# A Nanobody Against the Helical Face of a Hemerythrin Domain

A phenylalanine presents its aromatic ring from a helix of the target, a hemerythrin domain-containing protein from Betaproteobacteria. Around it lie prolines, aliphatic side chains and a patch of mixed charge.

Target sequence: MKRSFPLIQLSREHHTALVLAKRAGTCVGDAAASAALLSRINSEYAPDLLAHFATEERELPGVVAPIAPSLILRLFNEHSQLRAFLARIHAGDVTALQPFGELLAAHVRFEERELFPCFETTSNN

Starting nanobody: DVQLQESGGGLVQAGGSLRLSCAASGSISSIIVIGWWRQAPGKEREFVARITSDGTIDLADSVKGRFTISIDSAENTLALQMNRLKPEDTAVYYCFAVASSMYWGQGTQVTVSS

Modelled complex:
């Protein structure tokens, strides 16, 4: 079965997001590592994550919301929370790293296990 | 709960303009995203434009430069100004909001004749 083009690229980006999420959790208690990761998130990862969220918000609801609106509600709510964490990280708040990583990992798993399969089933019938 | 009430659709010749309105009522302080989607016959709903609660605006590439989205906070209305309309803009346009749940308006028909 051929998959939608946006899901293939979005899924590739999820690997990077999971690596980032793990690193955010392992920095706890290491001030130098936390500061370095925060700087790298702000300069490198955040633009790509924000673009990723925007692409999903443009492409997925038209297909998924008519049949599974709760998945789209979760998408928007978790993206709103992740954007709020990224804003705290932008402002230099290293204490946002761990909860950001935890939510990011859970969010990626939600998309891969629930949201993307629903999109593929509906889109490719 | 949030209630969405659309108006402003109709028939217009190619090159013309229309302004759609969406009145929001109920628990509107909880809205995190509000916007417009459209559905042409035989196609899936497609994104048109949105505003997030932080004021960020996003527009579909197919409408950039032609459509403008705005909020009148005094009237709690979302507007879509559609200029230089094309036949391919023909669709039912839905107001859309995300808050405690996901809410859609009833849809308003826009028909652009060539």
């Amino acid at each position: 079965m051929k998959r939608s083009f946006p899901l293939i690229q979005l899924s590739r980006e999820h690997h990077t997001a999971l690596v980032l999420a793990k690193r955010a959790g392992t920095c706890v208690g290491d001030a130098a590592a936390s500061a370095a990761l925060l700087s790298r998130i702000n300069s490198e990862y955040a633009p790509d994550l924000l673009a990723h969220f925007a692409t999903e918000e443009r492409e997925l609801p038209g297909v998924v919301a008519p049949i599974a609106p709760s998945l789209i509600l979760r998408l928007f709510n978790e993206h709103s929370q992740l954007r709020a964490f990224l804003a705290r990280i932008h402002a230099g708040d290293v204490t946002a790293l761990q909860p950001f990583g935890e939510l990011l990992a859970a969010h990626v798993r939600f998309e891969e296990r629930e949201l993307f399969p629903c999109f593929e089933t509906t889109s490719n019938n | 709960d949030v209630q969405l009430q659309e108006s402003g659709g109709g028939l217009v010749q190619a090159g013309g303009s229309l302004r759609l309105s969406c009145a929001a009522s109920g628990s509107i302080s909880s809205i995190i995203v509000i916007g417009w989607w459209r559905q042409a016959p035989g196609k899936e709903r497609e994104f048109v434009a949105r505003i997030t609660s932080d004021g960020t605006i996003d527009l579909a590439d197919s409408v950039k430069g032609r459509f403008t989205i705005s909020i009148d906070s005094a009237e709690n209305t979302l507007a879509l100004q559609m200029n230089r309309l094309k036949p391919e803009d023909t669709a039912v346009y839905y107001c859309f909001a995300v808050a405690s749940s996901m809410y859609w308006g009833q849809g308003t028909q826009v028909t652009v004749s060539s």

Numbering runs sequentially along each chain and follows no antibody scheme. Every structure and outcome here is a computed prediction rather than a laboratory measurement.

At the outset, that phenylalanine, target Phe76, meets binder Ile32 and Val33 from the CDR1 loop and Phe96 and Val98 from CDR3. In CDR2, Arg50 and Asp58 form salt bridges with target Glu57 and Arg58, respectively. Each design mutates the baseline, the best binder so far, and is compared with it.

## 1. Thr52 to Arg

Thr52 to Arg is predicted to weaken binding. This CDR2 threonine has no steady target contact, and with arginine no reliable binding mode emerges. Added positive charge near binder Arg50 and target Arg83 may be unwelcome in this particular background. The mutation is dropped.

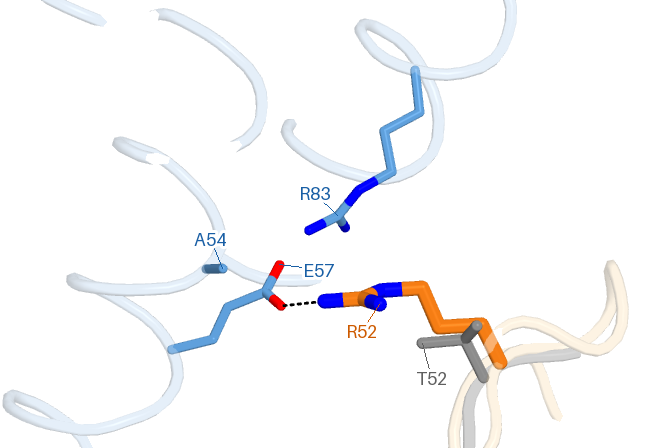
Thr52 to Arg, with the old side chain gray, the new one orange, and target Ala54, Glu57 and Arg83 blue. These views use one predicted model apiece and draw its polar contacts as dashes; only those that persist from model to model count as bonds in the text.

## 2. Ser101 to Pro

According to the prediction, Ser101 to Pro makes the binder worse at holding the target. The CDR3 serine only grazes target Leu73, yet the mutant's placement is uncertain. Proline may restrict the loop's backbone unfavorably, and serine stays.

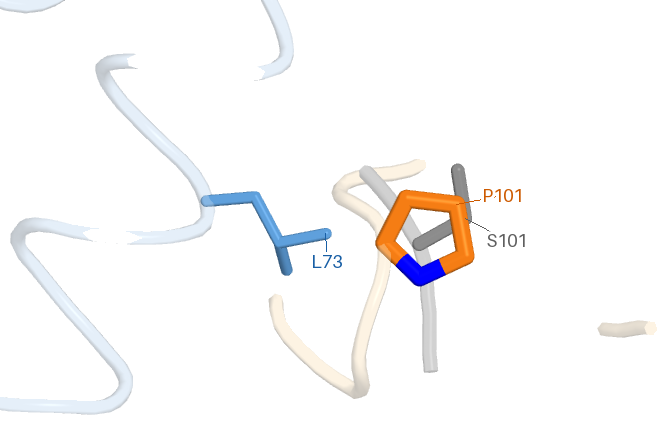
Ser101 to Pro, overlaid on the baseline pose beside target Leu73.

## 3. Ser100 to Tyr

The Ser100 to Tyr mutant is expected to bind far less avidly than the baseline. This CDR3 serine also brushes target Leu73, whereas the mutant has no dependable pose. Perhaps the loop cannot accommodate a bulky ring here. The baseline stands.

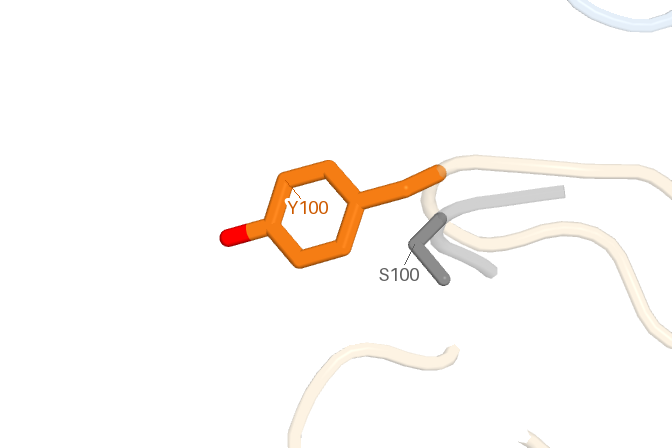
Ser100 to Tyr, with no target residue near enough to draw.

## 4. Arg50 to Asp

Computationally, the binder carrying Arg50 to Asp binds less well than the baseline. Arginine pairs with target Glu57, though it also lies near the like-charged target Arg83. Aspartate leaves the complex ill-defined, plausibly because its negative charge repels that glutamate, and is discarded.

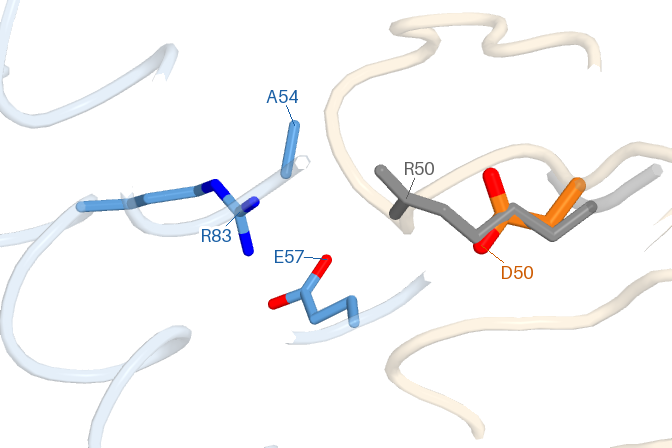
Arg50 to Asp near target Ala54, Glu57 and Arg83.

## 5. Ile32 to Tyr

The expectation is that Ile32 to Tyr greatly weakens binding. The CDR1 isoleucine rests against target Phe76, while the mutant cannot be placed with confidence. A larger, more polar side chain probably fits this spot poorly. Isoleucine remains.

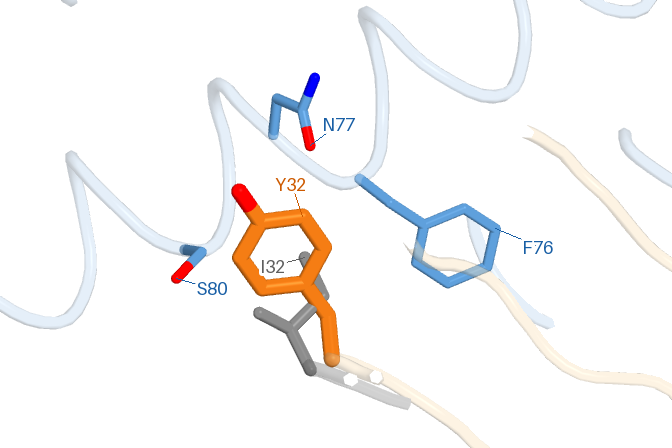
Ile32 to Tyr facing target Phe76, Asn77 and Ser80.

## 6. Val98 to Leu

Following Val98 to Leu, the target is predicted to be bound less well. Valine in CDR3 lies against target Phe76; with leucine, no convincing arrangement appears. Both are hydrophobic, so size or branching is the likely difficulty. The design is set aside.

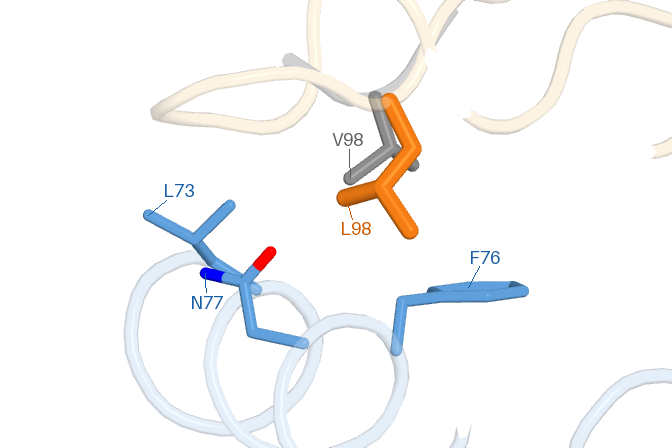
Val98 to Leu, overlaid on the baseline pose with target Leu73, Phe76 and Asn77.

## 7. Val33 to Phe

Val33 to Phe sharply weakens predicted binding. The CDR1 valine contacts target Phe76, but the mutant lacks a settled pose. Aromatic rings can pair favorably when space permits, and here it probably does not. Valine is retained.

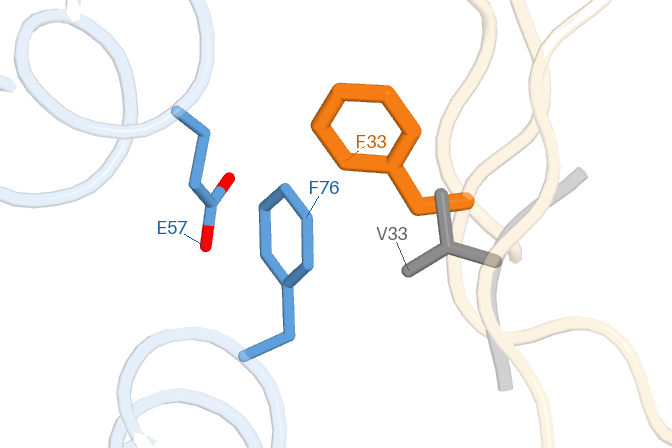
Val33 to Phe beside target Glu57 and Phe76.

## 8. Thr52 to Arg, Leu59 to Ile and Met102 to Ala

According to the prediction, Thr52 to Arg, Leu59 to Ile and Met102 to Ala together make the binder better at holding the target. Previously unengaged CDR2 positions now reach it: Arg52 lies against target Arg83 despite their like charges, and Ile59 skims target Arg58. In CDR3, Ala102 preserves methionine's contacts with target Pro69 and Ile72.

Elsewhere, binder Phe96, Val98 and Trp104 gain contacts with target Pro61, Leu73 and Ala65, respectively. The smaller alanine may let this face settle closer, but no single mutation can be credited. Arg52 is unfavorable alone, so context appears to matter. All three mutations enter the baseline.

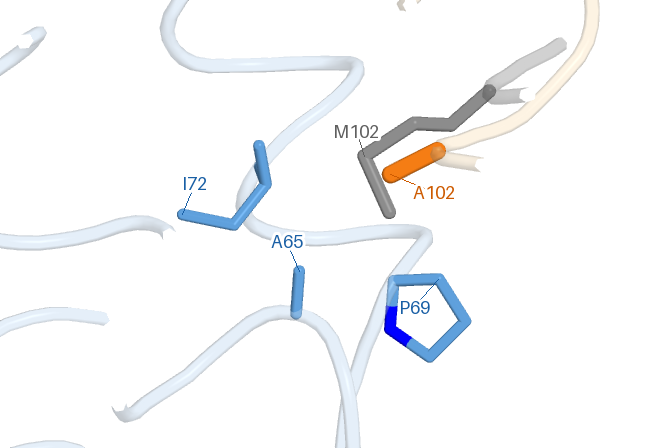
Met102 to Ala among target Ala65, Pro69 and Ile72.

## 9. Ser100 to Thr

The Ser100 to Thr mutant is expected to bind about as well as the baseline. Either residue makes only glancing contact with target Leu73, suggesting that a small polar side chain suffices. The mutation is not carried forward.

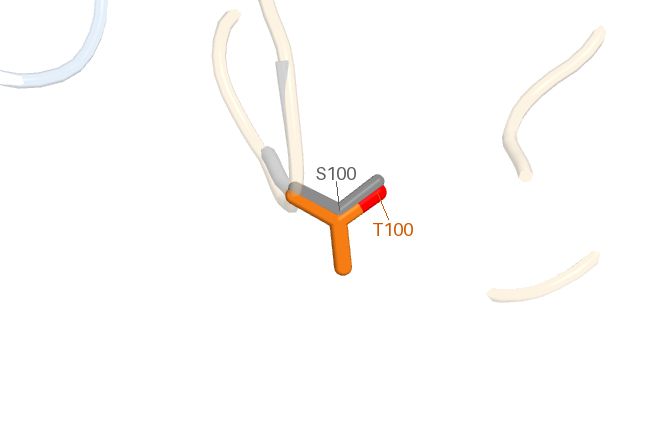
Ser100 to Thr, with no target residue within drawing distance.

## 10. Ile32 to Val, Phe96 to Leu and Ala99 to Pro

Computationally, the binder carrying Ile32 to Val, Phe96 to Leu and Ala99 to Pro binds much less favorably. In the baseline, Ile32 meets target Phe76 and Asn77, Phe96 meets target Pro61, and Ala99 in CDR3 brushes target Leu73. The mutant has no reliable placement and is dropped. Lost packing or a stiffened loop could each contribute.

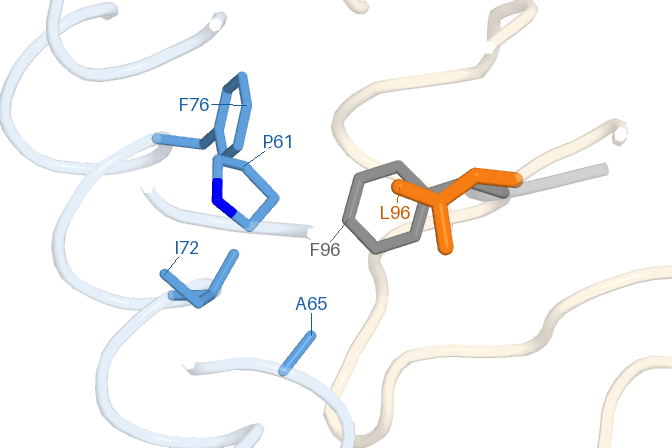
Phe96 to Leu with target Pro61, Ala65, Ile72 and Phe76.

## 11. Phe96 to Val

The expectation is that Phe96 to Val severely weakens binding. The CDR3 ring rests on target Pro61, and aromatic faces commonly pair well with proline. Valine is presumably too short to substitute, and the pose becomes uncertain. Phenylalanine stays.

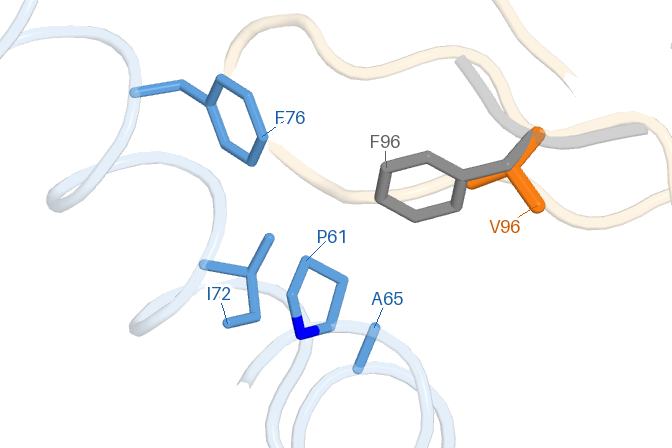
Phe96 to Val, overlaid on the baseline pose with target Pro61, Ala65, Ile72 and Phe76.

## 12. Val33 to Ala, Asp58 to Pro and Ser101 to Ala

Following Val33 to Ala, Asp58 to Pro and Ser101 to Ala, the target is predicted to be bound far less well. The mutations shorten a partner of target Phe76, remove the charge paired with target Arg58, and alter a light contact with target Pro69 and Leu73. No trustworthy complex results, and their effects cannot be separated. None is kept.

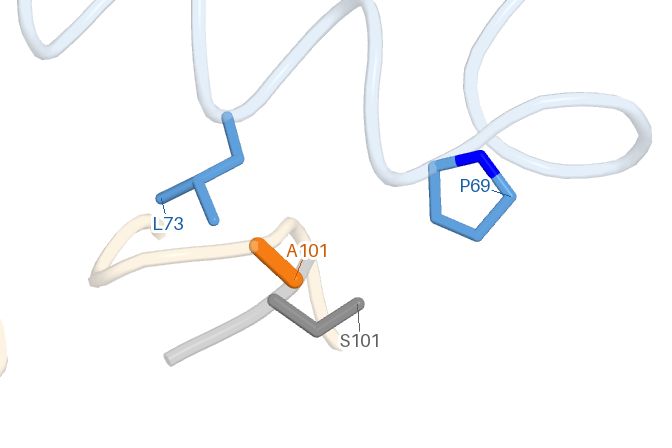
Ser101 to Ala, overlaid on the baseline pose near target Pro69 and Leu73.

## 13. Val98 to Leu

On the present baseline, Val98 to Leu greatly weakens modelled binding. Valine now contacts both Leu73 and Phe76 of the target, while leucine again yields no clear pose. The space seems to suit the shorter side chain, which remains.

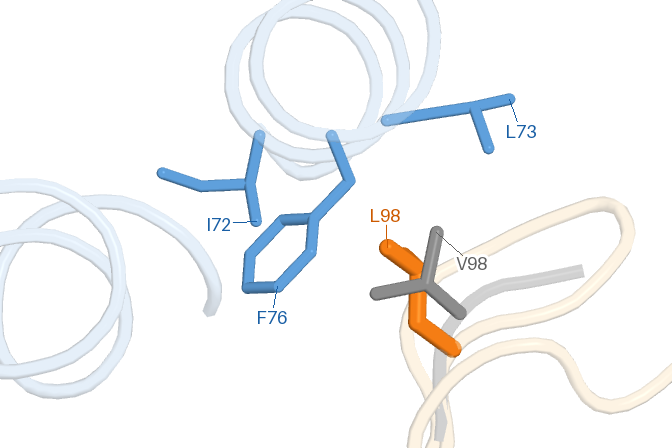
Val98 to Leu facing target Ile72, Leu73 and Phe76.

## 14. Ile32 to Val

According to the prediction, Ile32 to Val alone makes the binder much worse at holding the target. Isoleucine reaches target Phe76 and Asn77; with one carbon fewer, the binder's position becomes doubtful. Since tyrosine also fares poorly, a close match of shape appears necessary. The baseline holds.

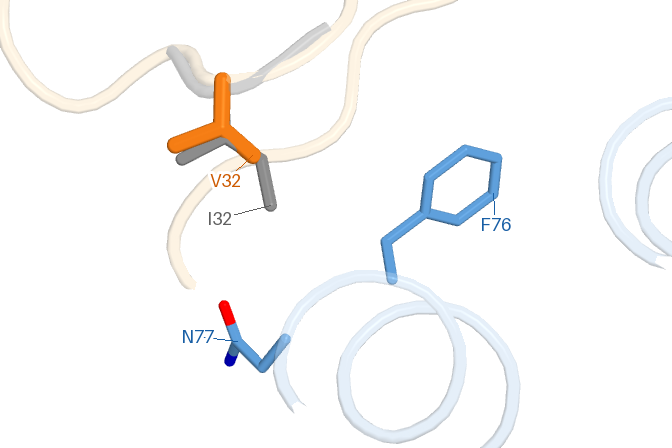
Ile32 to Val, overlaid on the baseline pose beside target Phe76 and Asn77.

## 15. Arg50 to Ile

The Arg50 to Ile mutant is expected to bind far more avidly than the baseline. Arginine's salt bridge with target Glu57 disappears, as does its like-charge encounter with target Arg83. Isoleucine only lightly touches target Glu57 and Phe76, and binder Arg52 now pairs with the glutamate.

A neutral residue plausibly relieves crowded positive charge without introducing the repulsion suspected for aspartate. This design becomes the baseline.

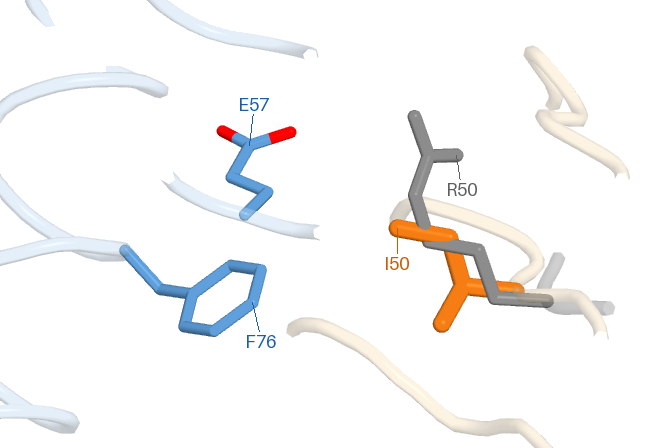
Arg50 to Ile near target Glu57 and Phe76.

## 16. Val33 to Tyr, Phe96 to Val and Ser101 to Trp

Computationally, the binder carrying Val33 to Tyr, Phe96 to Val and Ser101 to Trp binds much less favorably. Beforehand, Val33 contacts target Phe76, Phe96 spans target Pro61 and Phe76, and Ser101 skims target Pro69 and Leu73. Afterward, no credible pose remains. Val96, already damaging in design 11, might suffice to explain this. The design is discarded.

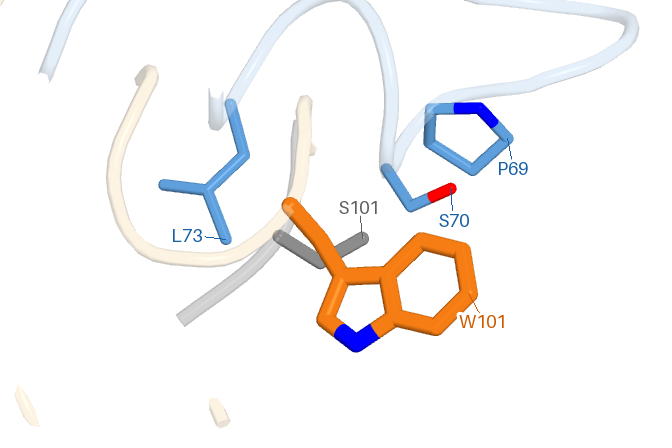
Ser101 to Trp, overlaid on the baseline pose with target Pro69, Ser70 and Leu73.

## 17. Ser53 to Glu

The expectation is that Ser53 to Glu leaves binding essentially unchanged. A faint CDR2 contact with target Ser80 becomes a hydrogen bond, whose benefit may be offset by the cost of stripping water from a charged group. Serine is retained.

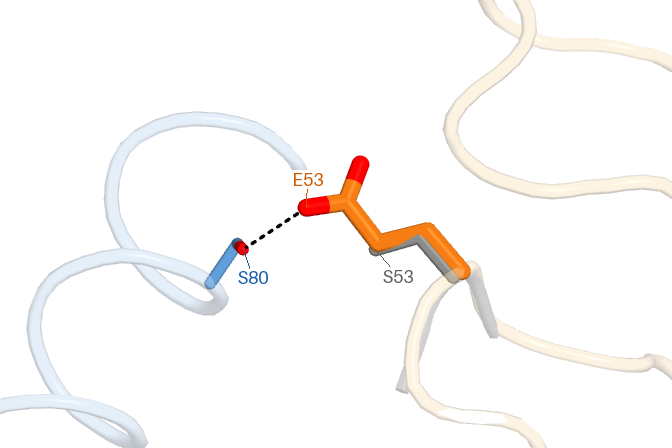
Ser53 to Glu beside target Ser80.

## The resulting binder

Design 15 is the best overall, with a confidently modelled interface and far better predicted binding than the start. It carries Arg50 to Ile, Thr52 to Arg, Leu59 to Ile and Met102 to Ala.

Final sequence: DVQLQESGGGLVQAGGSLRLSCAASGSISSIIVIGWWRQAPGKEREFVAIIRSDGTIDIADSVKGRFTISIDSAENTLALQMNRLKPEDTAVYYCFAVASSAYWGQGTQVTVSS

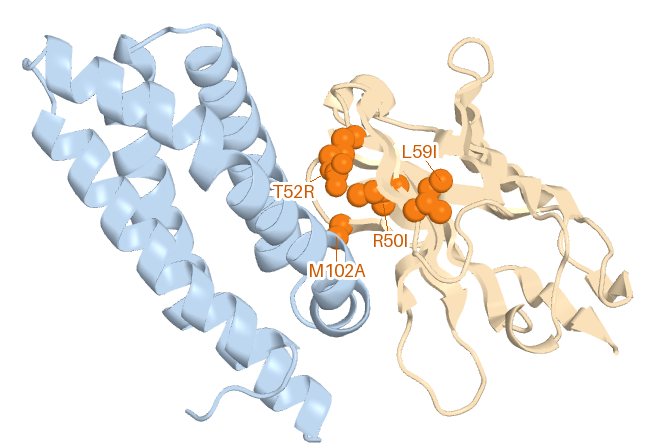
The final complex, with the target pale blue, the binder pale orange and the mutated side chains as orange spheres.

## What the target asks of a binder

The predictions favor a closely fitted hydrophobic cluster around target Phe76: aliphatic Ile32, Val33 and Val98 on the binder, with aromatic Phe96 also covering target Pro61. Alanine suffices at binder position 102, against target Pro69 and Ile72. Framework residues Trp37, Arg45, Phe47 and Trp104 extend the interface across target Arg58, Pro61, Gly62 and Ala65, although no design tests them.

At the charged patch, the favored binder has neutral isoleucine at position 50, Arg52 paired with target Glu57, and Asp58 paired with target Arg58. The predictions discourage negative charge at binder position 50, tyrosine at 100 and proline at 101. Above all, they discourage resizing the side chains around target Phe76, where even one carbon can greatly weaken modelled binding.